The starting design is a nanobody that sits against an exposed strand and the neighboring loops of the bacterial ribonuclease VapC. All structures and binding effects here are computed estimates, which only experiment could confirm.

Target sequence: MIYLESSALVKLVVAEPESSALRAYLAGQTGRVSSQLTRVEVLRAVRRANRPETTLRRAERTLERIALIPLDEPTLARAAALDPPALRSLDAIHLATALSIDRLHAVVTYDRRLADAAADAGLTVASPA

Starting nanobody: DVQLVESGGGLVQPGGSLRLSCAASGFTSINNFLSWFRQAPGKEREFIGAINWNGGGTYYADSEKGRFTISRDNSKNTLYLQMNSLRPEDTAVYYCAALKGDSLTSVSSYDYWGQGTLVTVSS

This is the structural model for those sequences.
């Protein structure tokens, strides 16, 4: 099982320098999971970056291939309590969601703050490039 | 098509253990999440936990973490639910289900369901 944070999911929707390496990395992986938060984050990022209609449909298809974990009360409570206090709320929700998965292979993210917090929490982090 | 058949339900005393089985076939590798749900009398179906069929990673409802373990045997195409320290409130029909939608814990994201197996926890 591999956790794809929103910055990684955006690279699957919008071509960026890291997109080819990310796809190659994911070809060897199964069980793609994320937070339901990514429905907001990925779609909003796509709207800011490109023509919303065509790219938006690609984003929706990409998210359909990802199993999403809801923002339930236990996850939100854990996110609120995570260290460091400076971790932004959305990153804390991603980290709390990833920590709720047993034997997670890796968190895939390109956000440096989330990557550092995940590594400090004992998770394996990947940022293929 | 996906086919799911649960077994192993029965009567068990409080504090006891029980292992449920789900024979699973007919699914592909993409988004292969299998999950256990339960439905107590008069209640809605409730998510217990999910496993990635290929990789063995698991996700549990917070209330069930520590007592219940999901595992698989790919050589037998079988999903298991090991239940320990059973309580009377664990009395329910237990279902295995295969994810088709994108919400890991939502009943509406599961199109494929077994018939269910009854677990009764009572002295």
């Amino acid at each position: 099982m591999i956790y794809l944070e929103s910055s990684a999911l955006v690279k699957l929707v919008v071509a960026e320098p890291e997109s080819s390496a990310l796809r190659a990395y994911l070809a060897g992986q199964t069980g793609r999971v994320s937070s339901q938060l990514t429905r907001v984050e990925v779609l909003r990022a796509v709207r800011r970056a490109n023509r919303p209609e065509t790219t938006l449909r690609r984003a929706e298809r990409t998210l359909e291939r990802i199993a999403l974990i809801p923002l339930d009360e236990p996850t939100l409570a854990r996110a609120a309590a995570l260290d460091p206090p400076a971790l932004r709320s959305l990153d804390a929700i991603h980290l709390a969601t990833a920590l709720s998965i047993d034997r997670l292979h890796a968190v895939v993210t390109y956000d440096r703050r989330l990557a550092d917090a995940a590594a400090d929490a004992g998770l394996t982090v990947a940022s293929p490039a | 098509d996906v086919q799911l058949v649960e077994s192993g339900g029965g009567l068990v005393q409080p504090g006891g253990s029980l292992r449920l089985s789900c024979a699973a076939s007919g699914f592909t590798s993409i988004n292969n999440f299998l999950s256990w749900f339960r439905q107590a009398p008069g209640k809605e179906r409730e998510f217990i936990g999910a496993i990635n069929w290929n990789g063995g990673g698991t996700y549990y409802a917070d209330s069930e973490k520590g007592r219940f373990t999901i595992s698989r045997d790919n050589s037998k195409n079988t999903l298991y639910l090991q239940m320990n320290s059973l309580r009377p409130e664990d009395t329910a029909v237990y279902y295995c289900a295969a994810l088709k939608g994108d919400s890991l814990t939502s009943v509406s994201s599961y199109d494929y369901w077994g018939q269910g197996t009854l677990v009764t926890v009572s002295s």

Residues are numbered sequentially along each chain, without an antibody scheme. In the binder's CDR3, Asp102 and Leu104 form backbone hydrogen bonds with target Leu68, and Asp102 adds a salt bridge to target Arg39. Phe33 of CDR1 rests against target Met1, Gly31 and Ala67. In CDR2, Tyr59 lies on target Ile69 and Ser100, while the backbones of Gly56 and Thr58 bond to the target's Arg103 and Asp102, respectively. Framework Asp62 pairs with target Arg78. This design is the first baseline, and every edit is to the binder.

In the presence of Phe33 to Trp, Leu99 to Tyr and Thr105 to Gln, predicted binding is greatly diminished. The original residues meet the target's Met1 patch, the edge of Ala67 and Pro70, respectively. All three replacements are larger and may crowd the interface, but the variant has no reliable pose to inspect.

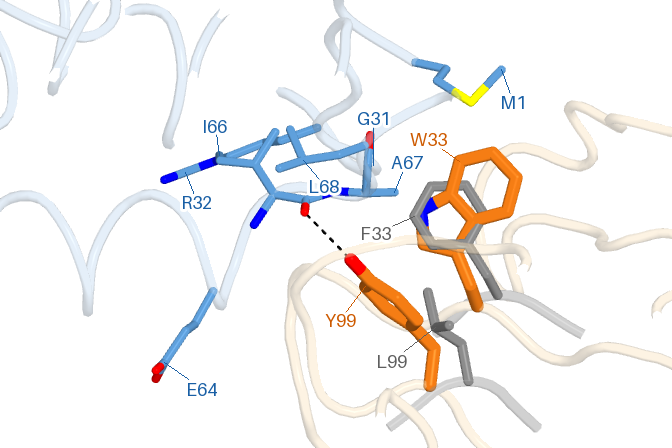
Phe33 to Trp and Leu99 to Tyr near target Met1, Gly31 and Ala67, with old side chains gray, new ones orange and target residues blue. Dashes in these pictures mark polar contacts in a single prediction; some don't hold up in repeat predictions, and the text doesn't count them.

Taken together, Gly57 to Ser and Asp102 to Asn are predicted to strongly disfavor binding. Gly57 only grazes the target near Met1, where a side chain might not fit, and Asn removes the charge facing target Arg39. No dependable placement emerges, and this variant cannot separate the two effects.

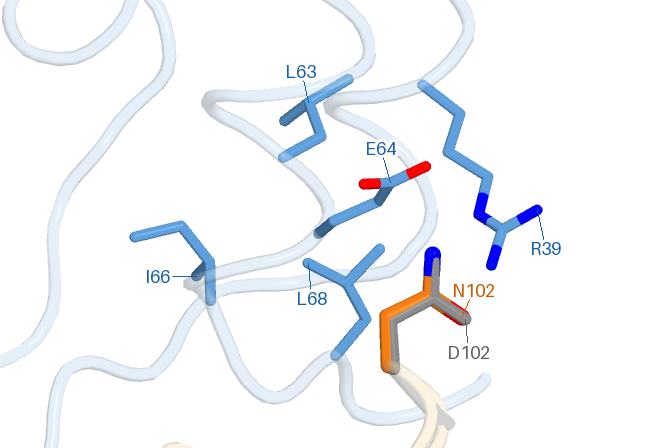
Asp102 to Asn, overlaid on the baseline pose, near target Arg39, Glu64 and Leu68.

When it comes to Phe33 to Leu, Tyr59 to Phe and Leu104 to Thr, modelled binding gets much worse. The edits remove a ring beside target Met1, a hydroxyl from the residue on target Ser100, and nonpolar bulk against target Ala67 and Ile69. Lost packing is a plausible cause, although the new contacts are uncertain.

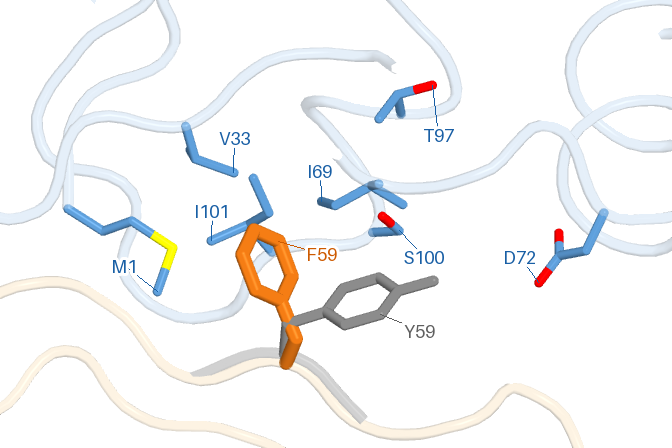
Tyr59 to Phe, overlaid on the baseline pose, near target Ile69 and Ser100.

The computed interaction between the target and the Asp102 to Glu variant is essentially unaffected. The longer acid preserves the salt bridge to target Arg39, the contact with Glu64 and the backbone bond to Leu68. Added packing against Leu68 brings no clear gain, so the starting design remains the baseline.

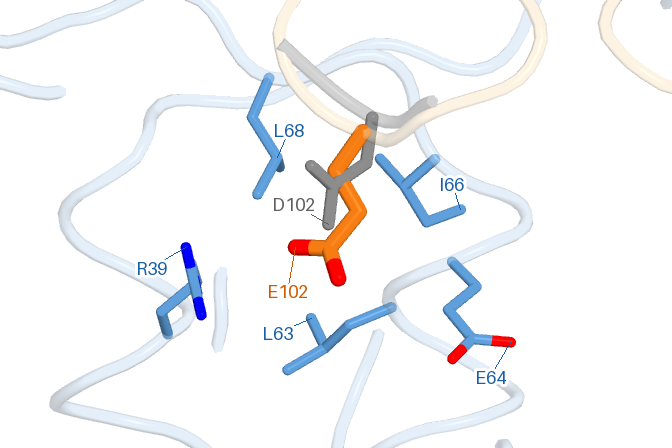
Asp102 to Glu beside target Arg39, Glu64 and Leu68.

With Asp102 to Asn and Thr105 to Gly, predicted binding is enhanced. Asn102 trades the salt bridge for a hydrogen bond to target Arg39, bonds to the backbone of Leu63 and leans on Leu68. An amide can donate hydrogen bonds where a carboxylate cannot, which may suit this site. Binder Ser103 also gains bonds to target Gln36 and Arg39, while Gly105 gives up target Pro70 and binder Asp62 loses its salt bridge. Neither edit can be credited alone, and both enter the baseline. Since Asn102 is tolerated here, its earlier partner Ser57 becomes the likelier liability.

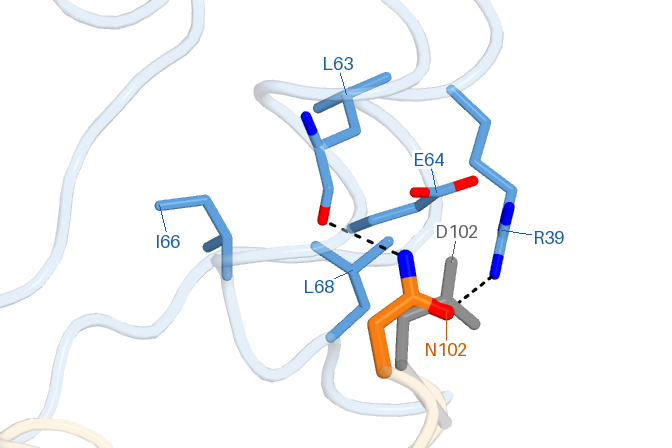
Asp102 to Asn beside target Arg39, Leu63 and Leu68.

As a group, Phe33 to Thr, Gly101 to Asn and Asn102 to Ser are expected to disfavor binding sharply. Thr lacks the ring that covers target Met1, Asn101 adds bulk near target Glu64, and Ser102 may be too short to reach target Leu63. Without a credible pose, these remain possible causes.

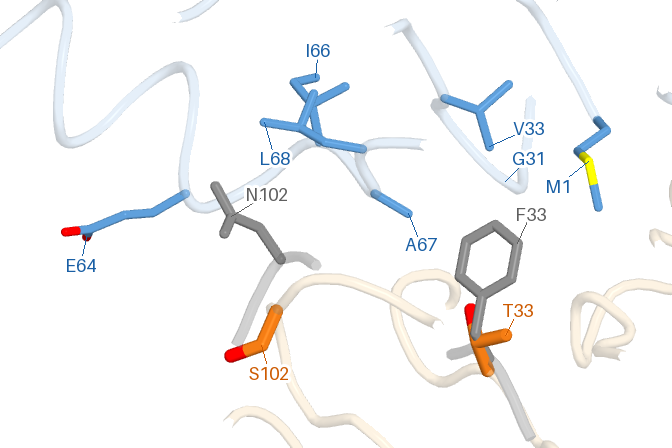
Asn102 to Ser and Phe33 to Thr, overlaid on the baseline pose, near target Met1, Glu64 and Leu68.

As for Asn31 to Tyr and Phe33 to Met, modelled binding gets far worse. In the baseline, Asn31 bonds to the target backbone at Gly31, Arg32 and Arg65. A bulky Tyr is unlikely to reproduce that arrangement, and flexible Met may substitute poorly for the flat ring at 33. The variant cannot be placed with confidence.

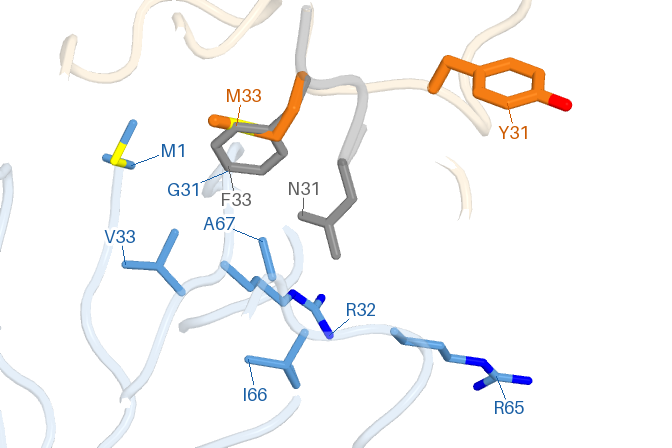
Phe33 to Met and Asn31 to Tyr, overlaid on the baseline pose, near target Met1, Arg32 and Arg65.

The predicted interaction suffers heavily in the variant with Ile30 to Met and Tyr59 to Glu. Ile30 merely brushes the target, whereas Tyr59 covers target Ile69. Putting a charge against that nonpolar side chain seems the more probable cause, though no settled pose confirms it.

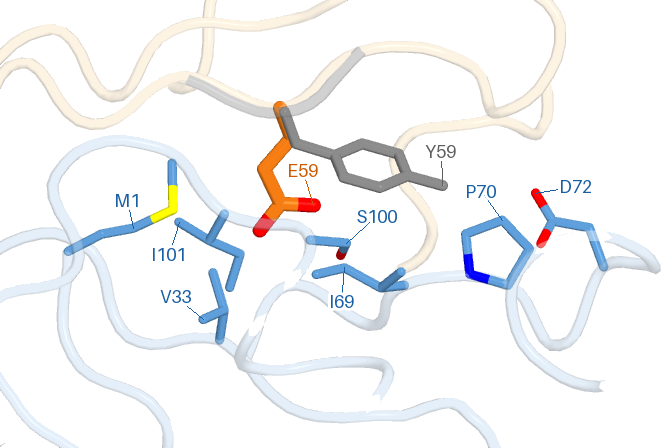
Tyr59 to Glu, overlaid on the baseline pose, near target Ile69, Asp72 and Ser100.

In the presence of Phe33 to Ile and Gly57 to Ser, computed binding is severely diminished. Branched Ile may fit target Met1, Gly31 and Ala67 less well than a ring, and Ser may restrict a loop that relies on glycine's flexibility. The complex is too uncertain to show which matters.

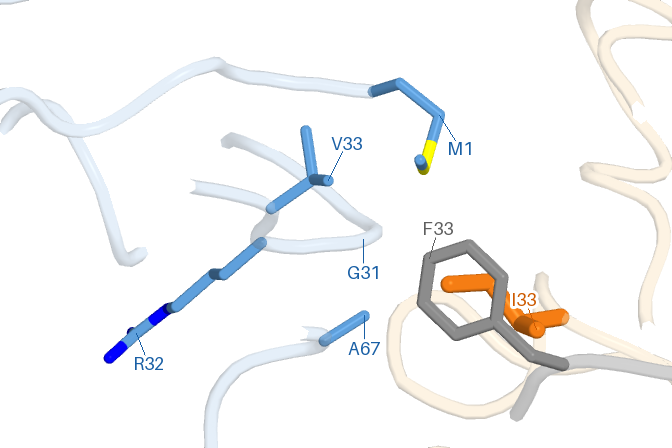
Phe33 to Ile beside target Met1, Gly31 and Ala67.

Taken on its own, Tyr59 to His is predicted to disfavor binding. His still touches target Ile69 and gains a hydrogen bond to Ser100, but binder Ser103 loses its bond to target Arg39. The new polar contact apparently fails to make up for a smaller, less hydrophobic ring, and Tyr59 stays.

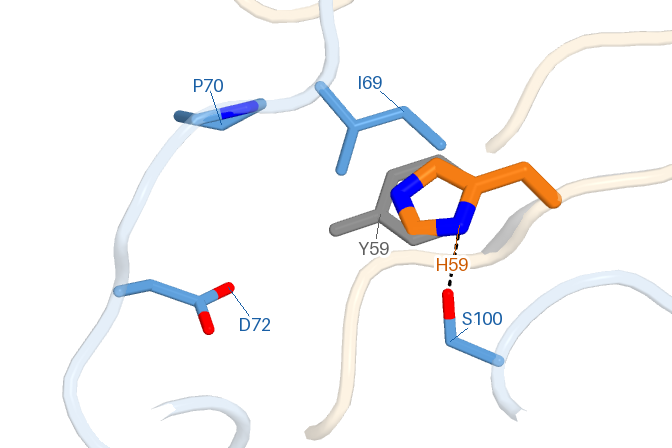
Tyr59 to His beside target Ile69 and Ser100.

Now, when it comes to Ser103 to Leu, modelled binding gets better. Leu gives up the hydrogen bonds to target Gln36 and Arg39 and nestles against Gln36, Leu68 and Pro70. The salt bridge from binder Asp62 to target Arg78 also returns. Burying nonpolar surface is probably worth more here than bonds that water can readily replace. Leu103 joins the baseline.

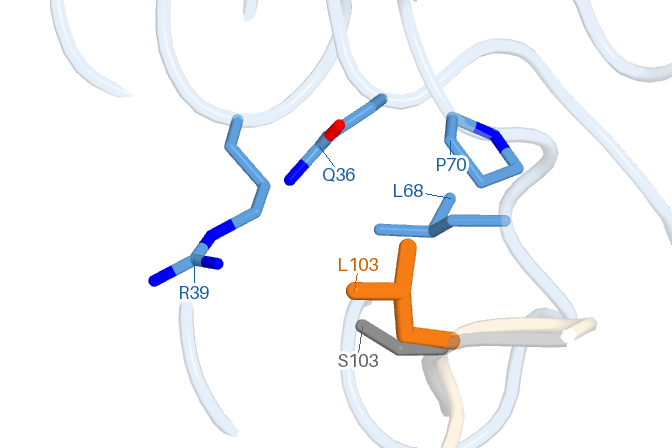
Ser103 to Leu beside target Gln36, Arg39, Leu68 and Pro70.

The computed interaction suffers greatly with Asn102 to Pro and Leu104 to Asp. Both original residues pair with the backbone of target Leu68. Proline constrains the chain and has no backbone hydrogen to donate, while Asp brings a charge to target Ala67. Either could disrupt the pairing, and no trustworthy pose remains.

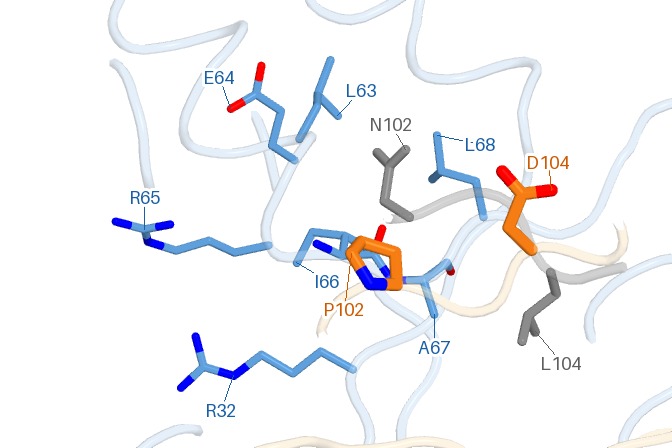
Asn102 to Pro and Leu104 to Asp, overlaid on the baseline pose, near target Leu63, Ala67 and Leu68.

In the presence of Asn52 to Phe, predicted binding appears unaffected. Contact at this position shifts from target Met1 to Thr30 and Gly31. Binder Asn54 loses its packing against target Thr30, while binder Asn31 gains a bond to the backbone of target Arg65. These exchanges may cancel, and the edit is not kept.

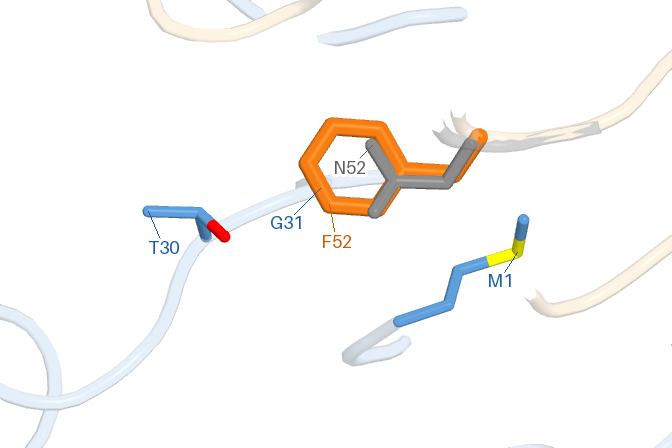
Asn52 to Phe beside target Met1, Thr30 and Gly31.

Taken together, Ile30 to Ser, Asn54 to Gly and Gly55 to Ser are predicted to favor binding. Ser55 bonds to the backbone of target Met1 and, through its own backbone, to target Thr30. Gly54 retains little contact with Thr30, and binder position 30 has no stable contact before or after. The new bonds offer a plausible explanation, although no edit is isolated. All three pass into the baseline.

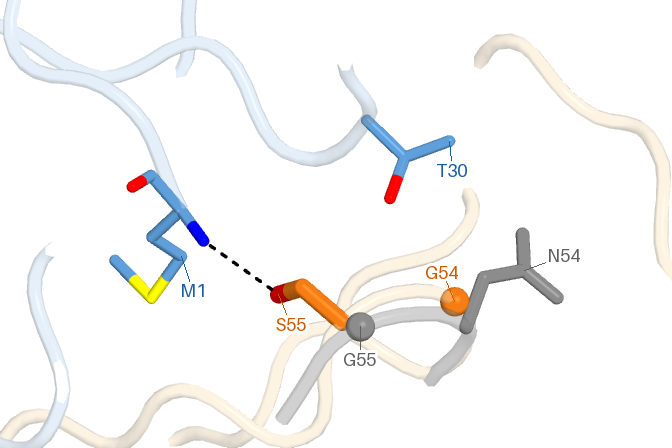
Gly55 to Ser and Asn54 to Gly beside target Met1 and Thr30.

With Gly57 to Glu, Leu99 to Phe and Leu103 to Thr, expected binding gets much worse. Glu introduces an acid near the target's Asp102, Phe adds bulk near target Ala67, and Thr shortens the side chain covering target Leu68 and Pro70. Each could contribute, but the variant's position on the target is unresolved.

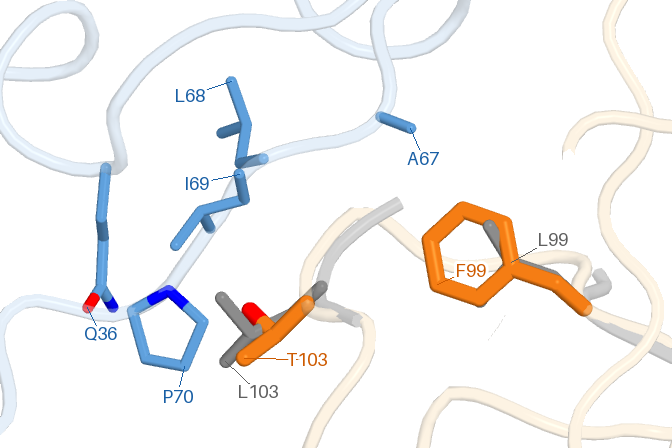
Leu103 to Thr and Leu99 to Phe, overlaid on the baseline pose, near target Ala67, Leu68 and Pro70.

The best design overall carries Ile30 to Ser, Asn54 to Gly, Gly55 to Ser, Asp102 to Asn, Ser103 to Leu and Thr105 to Gly. It is predicted to bind far better than the start, with a confidently modelled interface.

Final nanobody: DVQLVESGGGLVQPGGSLRLSCAASGFTSSNNFLSWFRQAPGKEREFIGAINWGSGGTYYADSEKGRFTISRDNSKNTLYLQMNSLRPEDTAVYYCAALKGNLLGSVSSYDYWGQGTLVTVSS

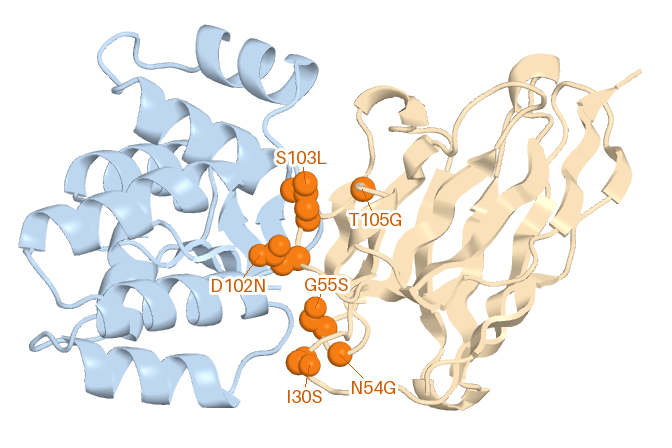
The final complex, with the target pale blue, the binder pale orange and side chains that differ from the start as orange spheres.

Against this target, the predictions favor a CDR3 whose backbone pairs with target Leu68 through positions 102 and 104. Position 102 needs no negative charge: Asn, accompanied by Gly105, serves well by bonding to the backbone of target Leu63. The clearest single gain comes from hydrophobic Leu103 against target Leu68 and Pro70. In CDR2, the predictions favor Tyr59 over His on target Ile69, and the small Gly54 and Ser55 near target Met1 and Thr30, with the backbone bonds of Gly56 and Thr58 preserved. Acidic Asp62 complements target Arg78, though its salt bridge appears dispensable and binder Lys65 leaves a like charge nearby.

The predictions also favor keeping aromatic Phe33, compact Gly57 and nonpolar Leu104, and avoiding Pro at 102, acids at 59 or 104, and aromatic bulk at 99. These cautions are less certain, because each rests on variants that carry several edits at once.